Client: How does a binder grip a helical surface made largely of leucines, glycines and a valine, with few polar groups to steer it? The target is a bacterial two-component sensor histidine kinase, possibly just one domain of it.

The target sequence is: MRSTLNLLTMLTLGILVLGGWRVYADARQEDRMISTARIAKERLHSEIRLRSALDGNDVTAQGWVRDVPIEWFNPVPMNPWFESTERRWLEIAAPEDGRRRDPREIAVSRPDQAAWWFNPGNGEVRARVPQLGTSAATQALYDLVNH

The starting design, a 94-residue minibinder, is: GEREGERERERERERERERLEAEVIPLNARLKAEYIPLFFSALWIIIEAKQSPEPGASQKAVDRLLRLAAEHLPVIAPIGAEILAVEARIEALQ

Modelled complex:
């Protein structure tokens, strides 16, 4: 009887330690991903702001550059969820979307969608996020990264 | 003589061992009563976090596990220490 209780206690303790460690590791990884994305977004936005203010760059009537060549960056601003090189790195919003603060699609759902979105009409920069199990979860992640 | 005295001393050691072993029984029951709810509550928190698609679910689970530990460990630790103390006395009787 006592031996059975001690064995059960040791087994259950092991399960809790492993499970707890796993959950802790997942929480830390999520924090790293969000923090990395926010930092990269700020680097992208700051460079765009600087380049929009420099002479010789083609800017919109609102004062923002019309294009953002990847060569401005070393290292390239990386969206940590989409490190693949198969996609366009940045989407530039069309003029008809010039007043939008957010892209029409906040998540990457196709392999060719850009992980970054920039609107020359207002200067907004956004990171796309992975599709999560619900639309509400996807929106919540997008808000954590972009706001 | 001397053989009877040694047998009587051995019977005394056995009686003391039996008293100490009886003392452990309610301590183990108290430990089990506290540990089982802790285990299942912690397991459920872990499972919910793994199944949730929501961002921040894992951090919320970490916070809940810490609160659960803070609630239960101050009760469990003294019971465990008492059990260990009694078991050490039993082992000392050999």
């Amino acid at each position: 009887m006592r031996s059975t209780l001690n064995l059960l206690t040791m087994l259950t303790l092991g399960i809790l330690v492993l499970g707890g460690w796993r959950v802790y590791a997942d929480a830390r990884q999520e924090d790293r991903m969000i923090s990395t994305a926010r930092i990269a977004k700020e680097r992208l936005h700051s460079e765009i702001r600087l380049r929009s203010a420099l002479d010789g760059n083609d800017v919109t009537a609102q004062g923002w550059v019309r294009d953002v060549p990847i060569e401005w960056f070393n290292p390239v601003p990386m969206n940590p969820w989409f490190e693949s090189t198969e996609r366009r790195w940045l989407e530039i919003a069309a003029p008809e979307d010039g007043r939008r603060r957010d892209p029409r699609e906040i998540a990457v759902s196709r392999p060719d969608q850009a992980a970054w979105w920039f609107n020359p009409g207002n200067g907004e920069v956004r990171a796309r996020v992975p599709q999560l199990g619900t639309s509400a979860a996807t929106q919540a992640l997008y808000d954590l990264v972009n706001h | 003589g001397e053989r009877e005295g040694e047998r009587e001393r051995e019977r005394e050691r056995e009686r003391e061992r039996e008293r100490l072993e009886a003392e452990v029984i309610p301590l183990n029951a108290r430990l089990k009563a506290e540990y089982i709810p802790l285990f299942f509550s912690a397991l459920w928190i872990i499972i919910e976090a793994k199944q949730s698609p929501e961002p921040g679910a894992s951090q919320k689970a970490v916070d809940r596990l810490l609160r659960l530990a803070a609630e239960h460990l101050p009760v469990i630790a003294p019971i465990g220490a008492e059990i260990l103390a009694v078991e050490a006395r039993i082992e000392a009787l050999q």

Consultant: Such a surface calls for matching shapes and using the charges at its edges. The binder lays two helices against the target's N-terminal helix, while the loop between them reaches target residues A137 to L144. Every structure and binding effect here comes from computation, with no measurement behind it.

Client: The first mutant combines F39I and I46K in the binder's first helix with Q59M and L65R in its second. How does it fare?

Consultant: It scores far below the starting design, with no reliable pose. Binder F39 originally rests on target T12 and L16, I46 covers target G19 and V23, Q59 hydrogen-bonds to target R28, and L65 grazes target G20. Putting charges against nonpolar surface could be costly, but no single edit can be blamed.

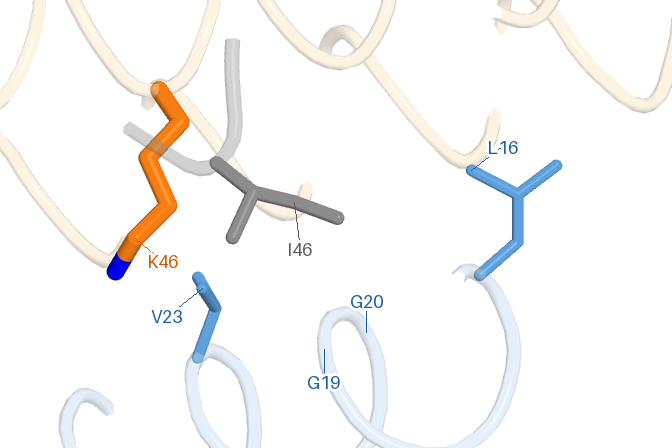
I46K, overlaid on the earlier pose near target L16, G19, G20 and V23, with the old side chain gray, the new one orange and target residues blue. Throughout, dashed lines are the polar contacts of just the one model drawn; the text follows the consensus of the predictions, so the two can differ.

Client: What about L43E, in the first helix?

Consultant: The predicted effect is strongly negative, and the placement becomes uncertain. Binder L43 only brushes target L16, so I suspect the cost comes from bringing a carboxylate into greasy surroundings.

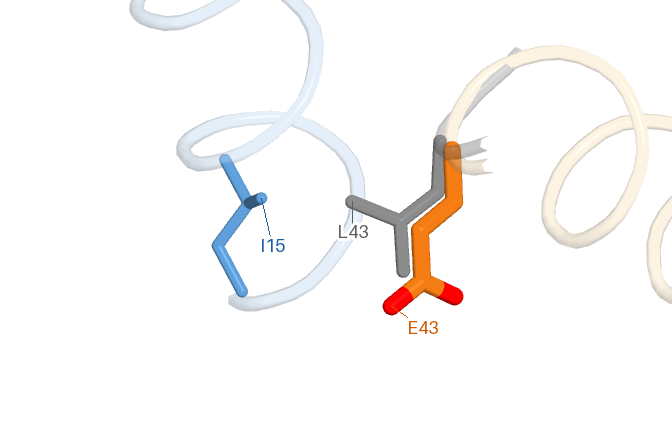
L43E, overlaid on the earlier pose beside target I15.

Client: And S58L, in the second helix?

Consultant: That is predicted to diminish binding sharply. The binder's small serine sits against target D26 and A27. Leucine may suit that partly charged spot poorly, though there is no trustworthy pose to check.

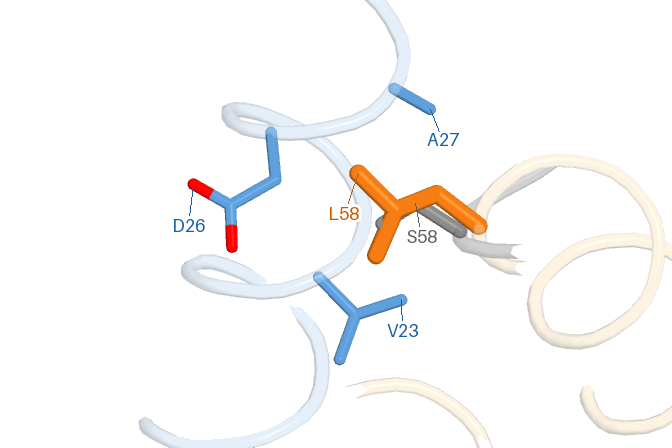
S58L, overlaid on the earlier pose near target V23, D26 and A27.

Client: Does the added hydroxyl of F39Y matter?

Consultant: It is computed to be highly unfavorable, leaving no dependable pose. The binder's phenylalanine lies on target T12 and L16, where a hydroxyl might be buried without a partner.

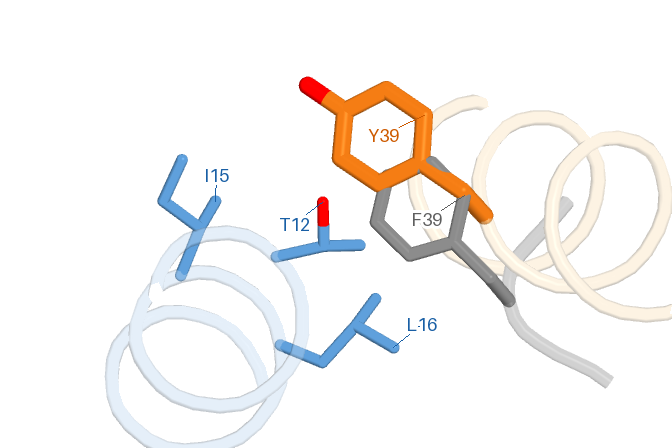
F39Y with target T12, I15 and L16.

Client: What does P55F do in the loop?

Consultant: The mutant scores far below the start and cannot be placed with confidence. Binder P55 nestles against target A137, A140, L141 and L144. Phenylalanine keeps the nonpolar character but presumably sacrifices proline's compact fit and backbone restraint.

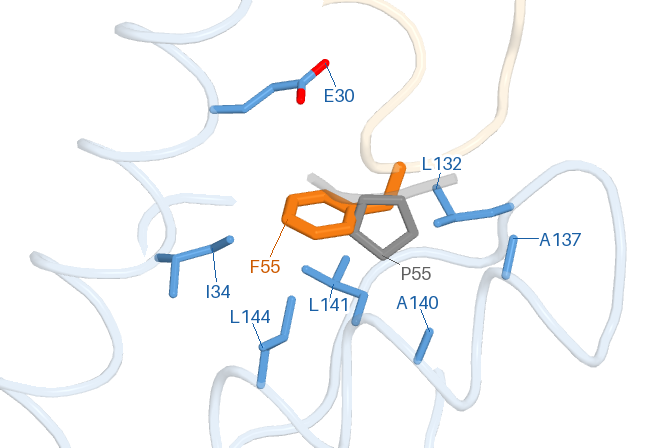
P55F amid target E30, I34, L132, A137, A140, L141 and L144.

Client: Suppose K32L, I46A, E54Q and E87D come together?

Consultant: Their joint predicted effect is heavily negative, with no settled pose. Binder K32 has no steady partner and E54 leans on target A137. Alanine at 46 could leave target G19 and V23 uncovered, and the shorter D87 could strain the salt bridge to target R2, but these possibilities cannot be separated.

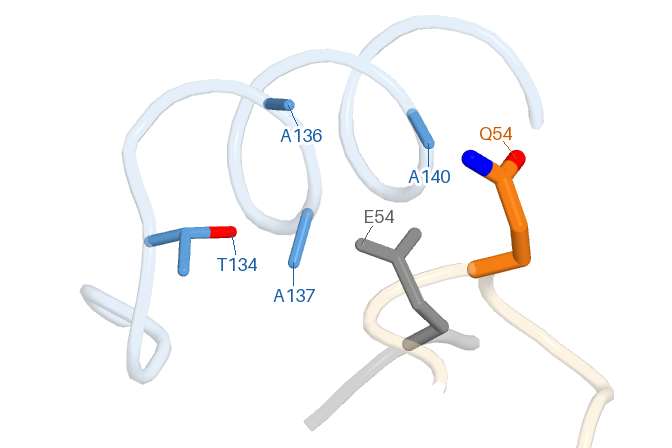
E54Q, overlaid on the earlier pose near target T134, A136, A137 and A140.

Client: How does I46L do alone?

Consultant: It is computed to be very unfavorable, and the pose becomes doubtful. Leucine is as large and greasy as the binder's isoleucine over target G19 and V23. Branching may matter in this setting, but the contacts do not explain the loss.

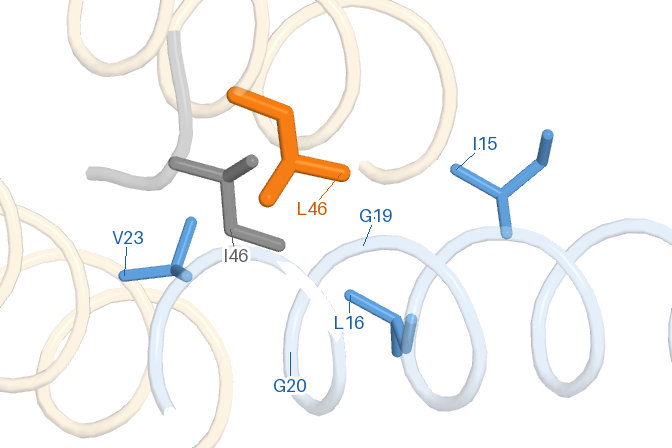
I46L with target I15, L16, G19, G20 and V23.

Client: And tryptophan in the loop, P55W?

Consultant: It too is predicted to diminish binding greatly, with no credible placement. Both aromatic replacements fare badly, suggesting that the target patch from A137 to L144 suits the binder's small, rigid proline.

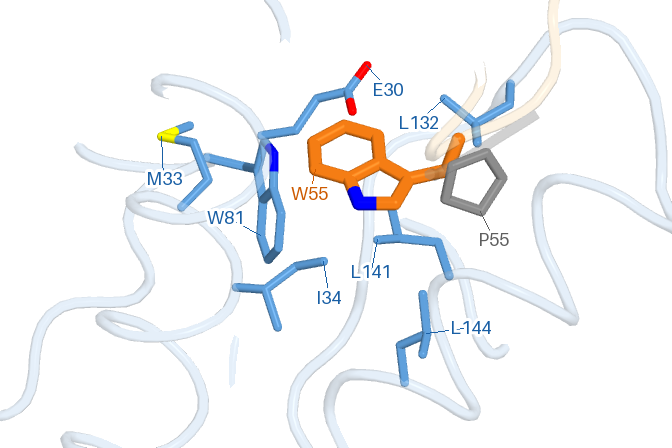
P55W amid target E30, M33, I34, W81, L132, L141 and L144.

Client: What comes of V62M, in the second helix?

Consultant: It scores far below the starting design, which remains the current lead. Binder V62 meets target V23 and Y24. Flexible methionine may hold that contact less firmly, although no reliable pose confirms this.

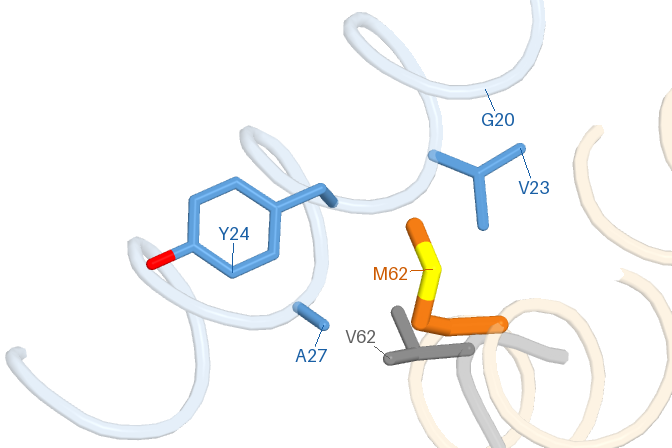
V62M with target G20, V23, Y24 and A27.

Client: What about N28E, in the binder's first helix?

Consultant: This edit is predicted to boost binding, and the mutant becomes the current lead. The asparagine has no lasting target contact, whereas glutamate just reaches target R2. Attraction between opposite charges is a plausible reason.

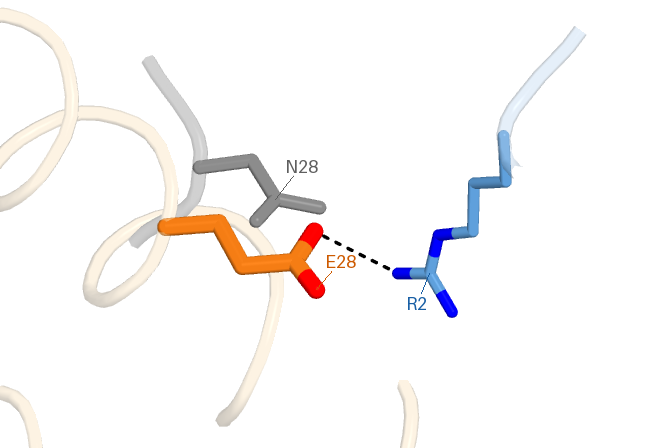
N28E beside target R2.

Client: With E28 in place, how does V62T fare?

Consultant: The predicted effect is strongly negative, and the pose is unresolved. Threonine resembles the binder's valine in shape but presents a hydroxyl to target V23 and Y24, so this contact probably needs a nonpolar partner.

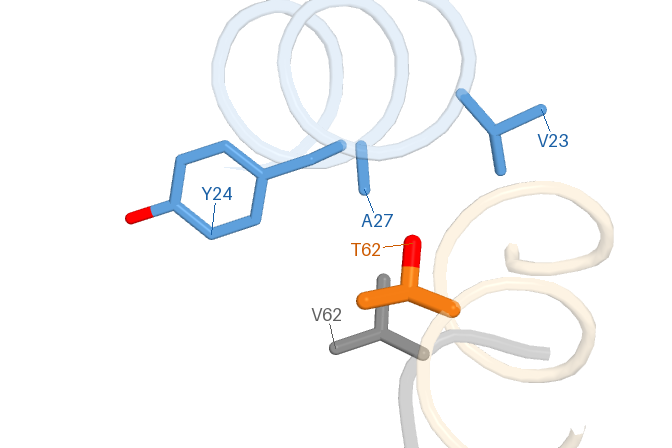
V62T with target V23, Y24 and A27.

Client: And E54M, in the loop?

Consultant: It scores above the current lead and takes its place, keeping E28. Binder residue 54 rests on target A137 both before and after. An uncharged side chain may suit that alanine better, though no new contact accounts for the gain.

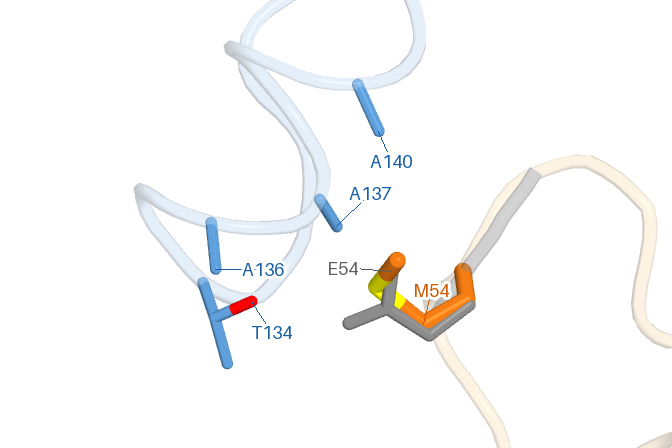
E54M with target T134, A136, A137 and A140.

Client: What happens with S58M?

Consultant: It is computed to be markedly unfavorable. The binder's methionine keeps serine's contacts with target D26 and A27 and adds V23, while binder Y35 loses its hydrogen bond to the backbone of target L13. The extra contact may come at the price of fit elsewhere.

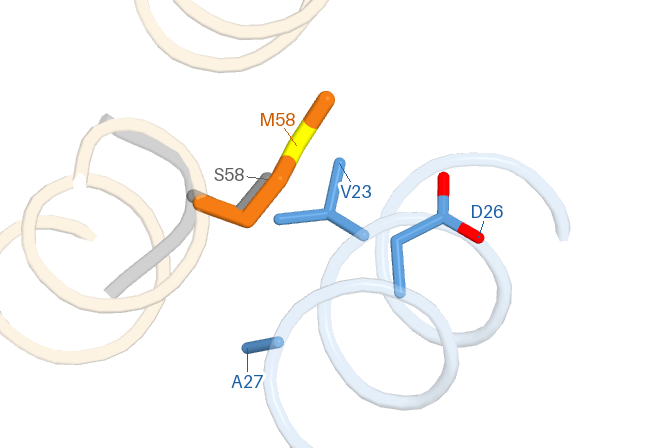
S58M with target V23, D26 and A27.

Client: What if the charge at binder position 28 is reversed, E28K?

Consultant: That mutant scores far below the current lead. In the lead, binder E28 forms a salt bridge with target R2. With lysine the binder adopts a different pose, pairing K28 with target D26 but also bringing it near the positive target R22. I infer that the acid helps anchor the earlier arrangement.

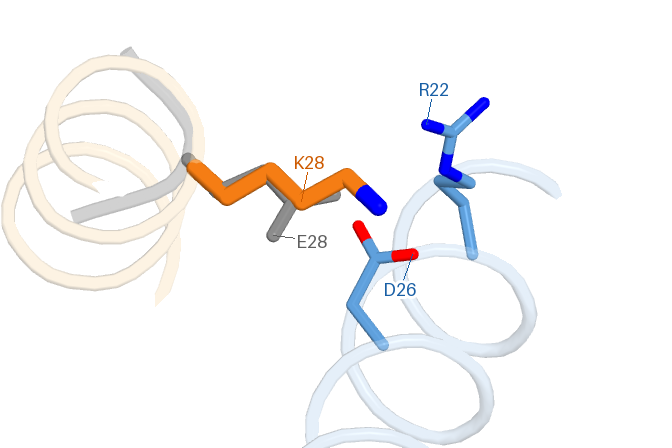
E28K near target R22 and D26, with the old binder overlaid on the new pose.

Client: How about S58R?

Consultant: The predicted effect is roughly neutral, so the current lead keeps its serine. The binder's arginine contacts target V23 as well as D26 and A27 and forms a salt bridge with target E30, while binder A49 also gains contact with target V23. Size alone therefore cannot explain the leucine and methionine results. Perhaps charge pairing offsets the cost of a larger residue.

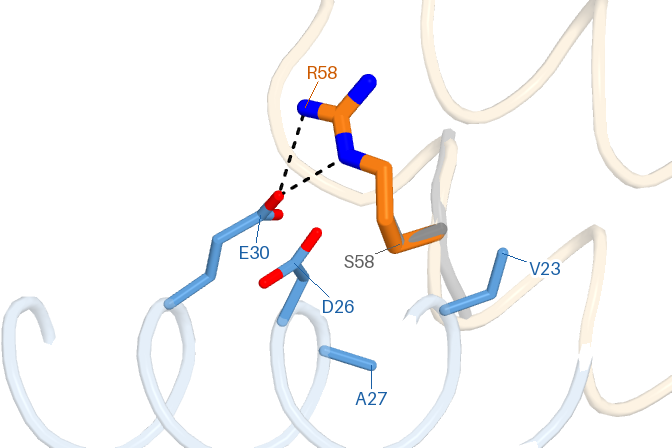
S58R with target V23, D26, A27 and E30.

Client: What do Y35I, L43M, S58N and A61M do together?

Consultant: They are predicted to diminish binding severely, leaving no convincing pose. Isoleucine cannot make binder Y35's hydrogen bonds to target T12 and the L13 backbone. The other edits alter binder S58 against target D26 and A27, L43 at the fringe of target I15 and L16, and A61 grazing target V23. Any of them could contribute.

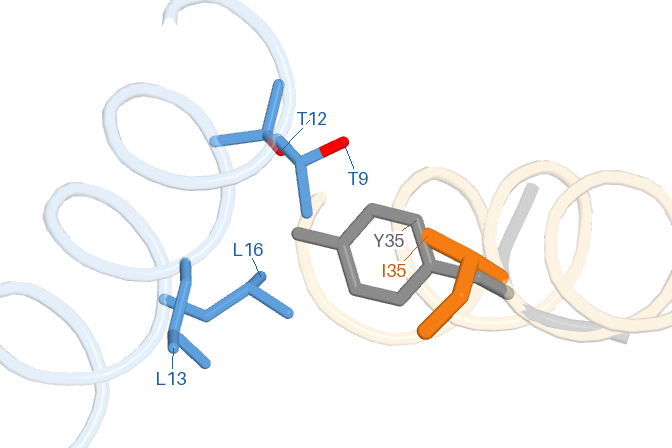
Y35I, overlaid on the earlier pose near target T9, T12, L13 and L16.

Client: And the combination K32A, I36L, I46L and V62F?

Consultant: It is computed to be favorable and becomes the current lead. Binder A32 skims target L8 as well as L5, and L36 meets target L8 where isoleucine has no steady contact. Binder L46 adds target I15 to G19 and V23, and F62 adds target G20 to V23 and Y24. Glycines leave a helix surface open, which may give the ring room.

Elsewhere, binder E28 and L31 gain contact with target L5, and Y35 with target L8. Binder Y35 loses both hydrogen bonds, and F39 leaves target L16. Broader nonpolar packing seems to outweigh those losses, but no edit earns the credit alone. Since I46L by itself scores far below the start, its effect appears to depend on context.

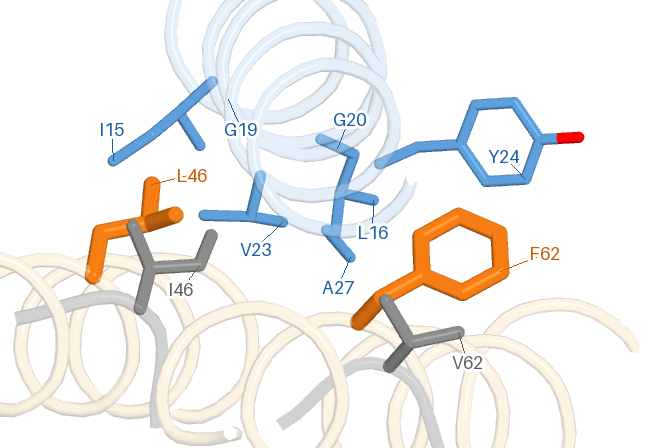
I46L and V62F with target I15, L16, G19, G20, V23, Y24 and A27.

Client: Which design is best overall?

Consultant: That last mutant, carrying N28E, K32A, I36L, I46L, E54M and V62F. It scores far above the start, and its interface is predicted with confidence.

Its sequence is: GEREGERERERERERERERLEAEVIPLEARLAAEYLPLFFSALWILIEAKQSPMPGASQKAFDRLLRLAAEHLPVIAPIGAEILAVEARIEALQ

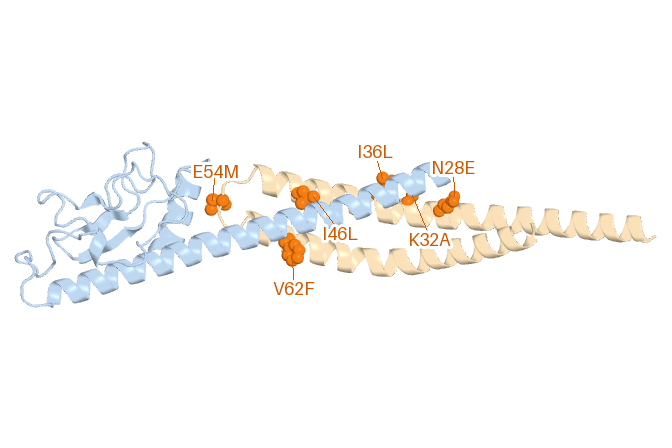
The final complex, with the target pale blue, the binder pale orange and side chains that differ from the start as orange spheres.

Client: So what does this target want from a binder?

Consultant: The predictions favor a continuous nonpolar face along the target helix from L5 to Y24, supplied by binder L31, Y35, L36, L38, F39, L43, L46, A61 and F62, with L36, L46 and F62 supported only as part of a combination. In the binder's loop they favor compact P55 and uncharged M54 against target A137. At the edges, they favor acids at binder 28 and 87 facing target R2. The final model also keeps hydrogen bonds from binder Q59 to target R28 and from the binder G56 backbone to target E30. Binder position 58 accommodates serine or arginine.

They disfavor a positive charge at binder 28, an acid at 43, hydroxyls at 39 or 62, aromatics at 55, leucine or methionine at 58, and methionine at 62. Even conservative swaps on the nonpolar face are best judged together with their neighbors.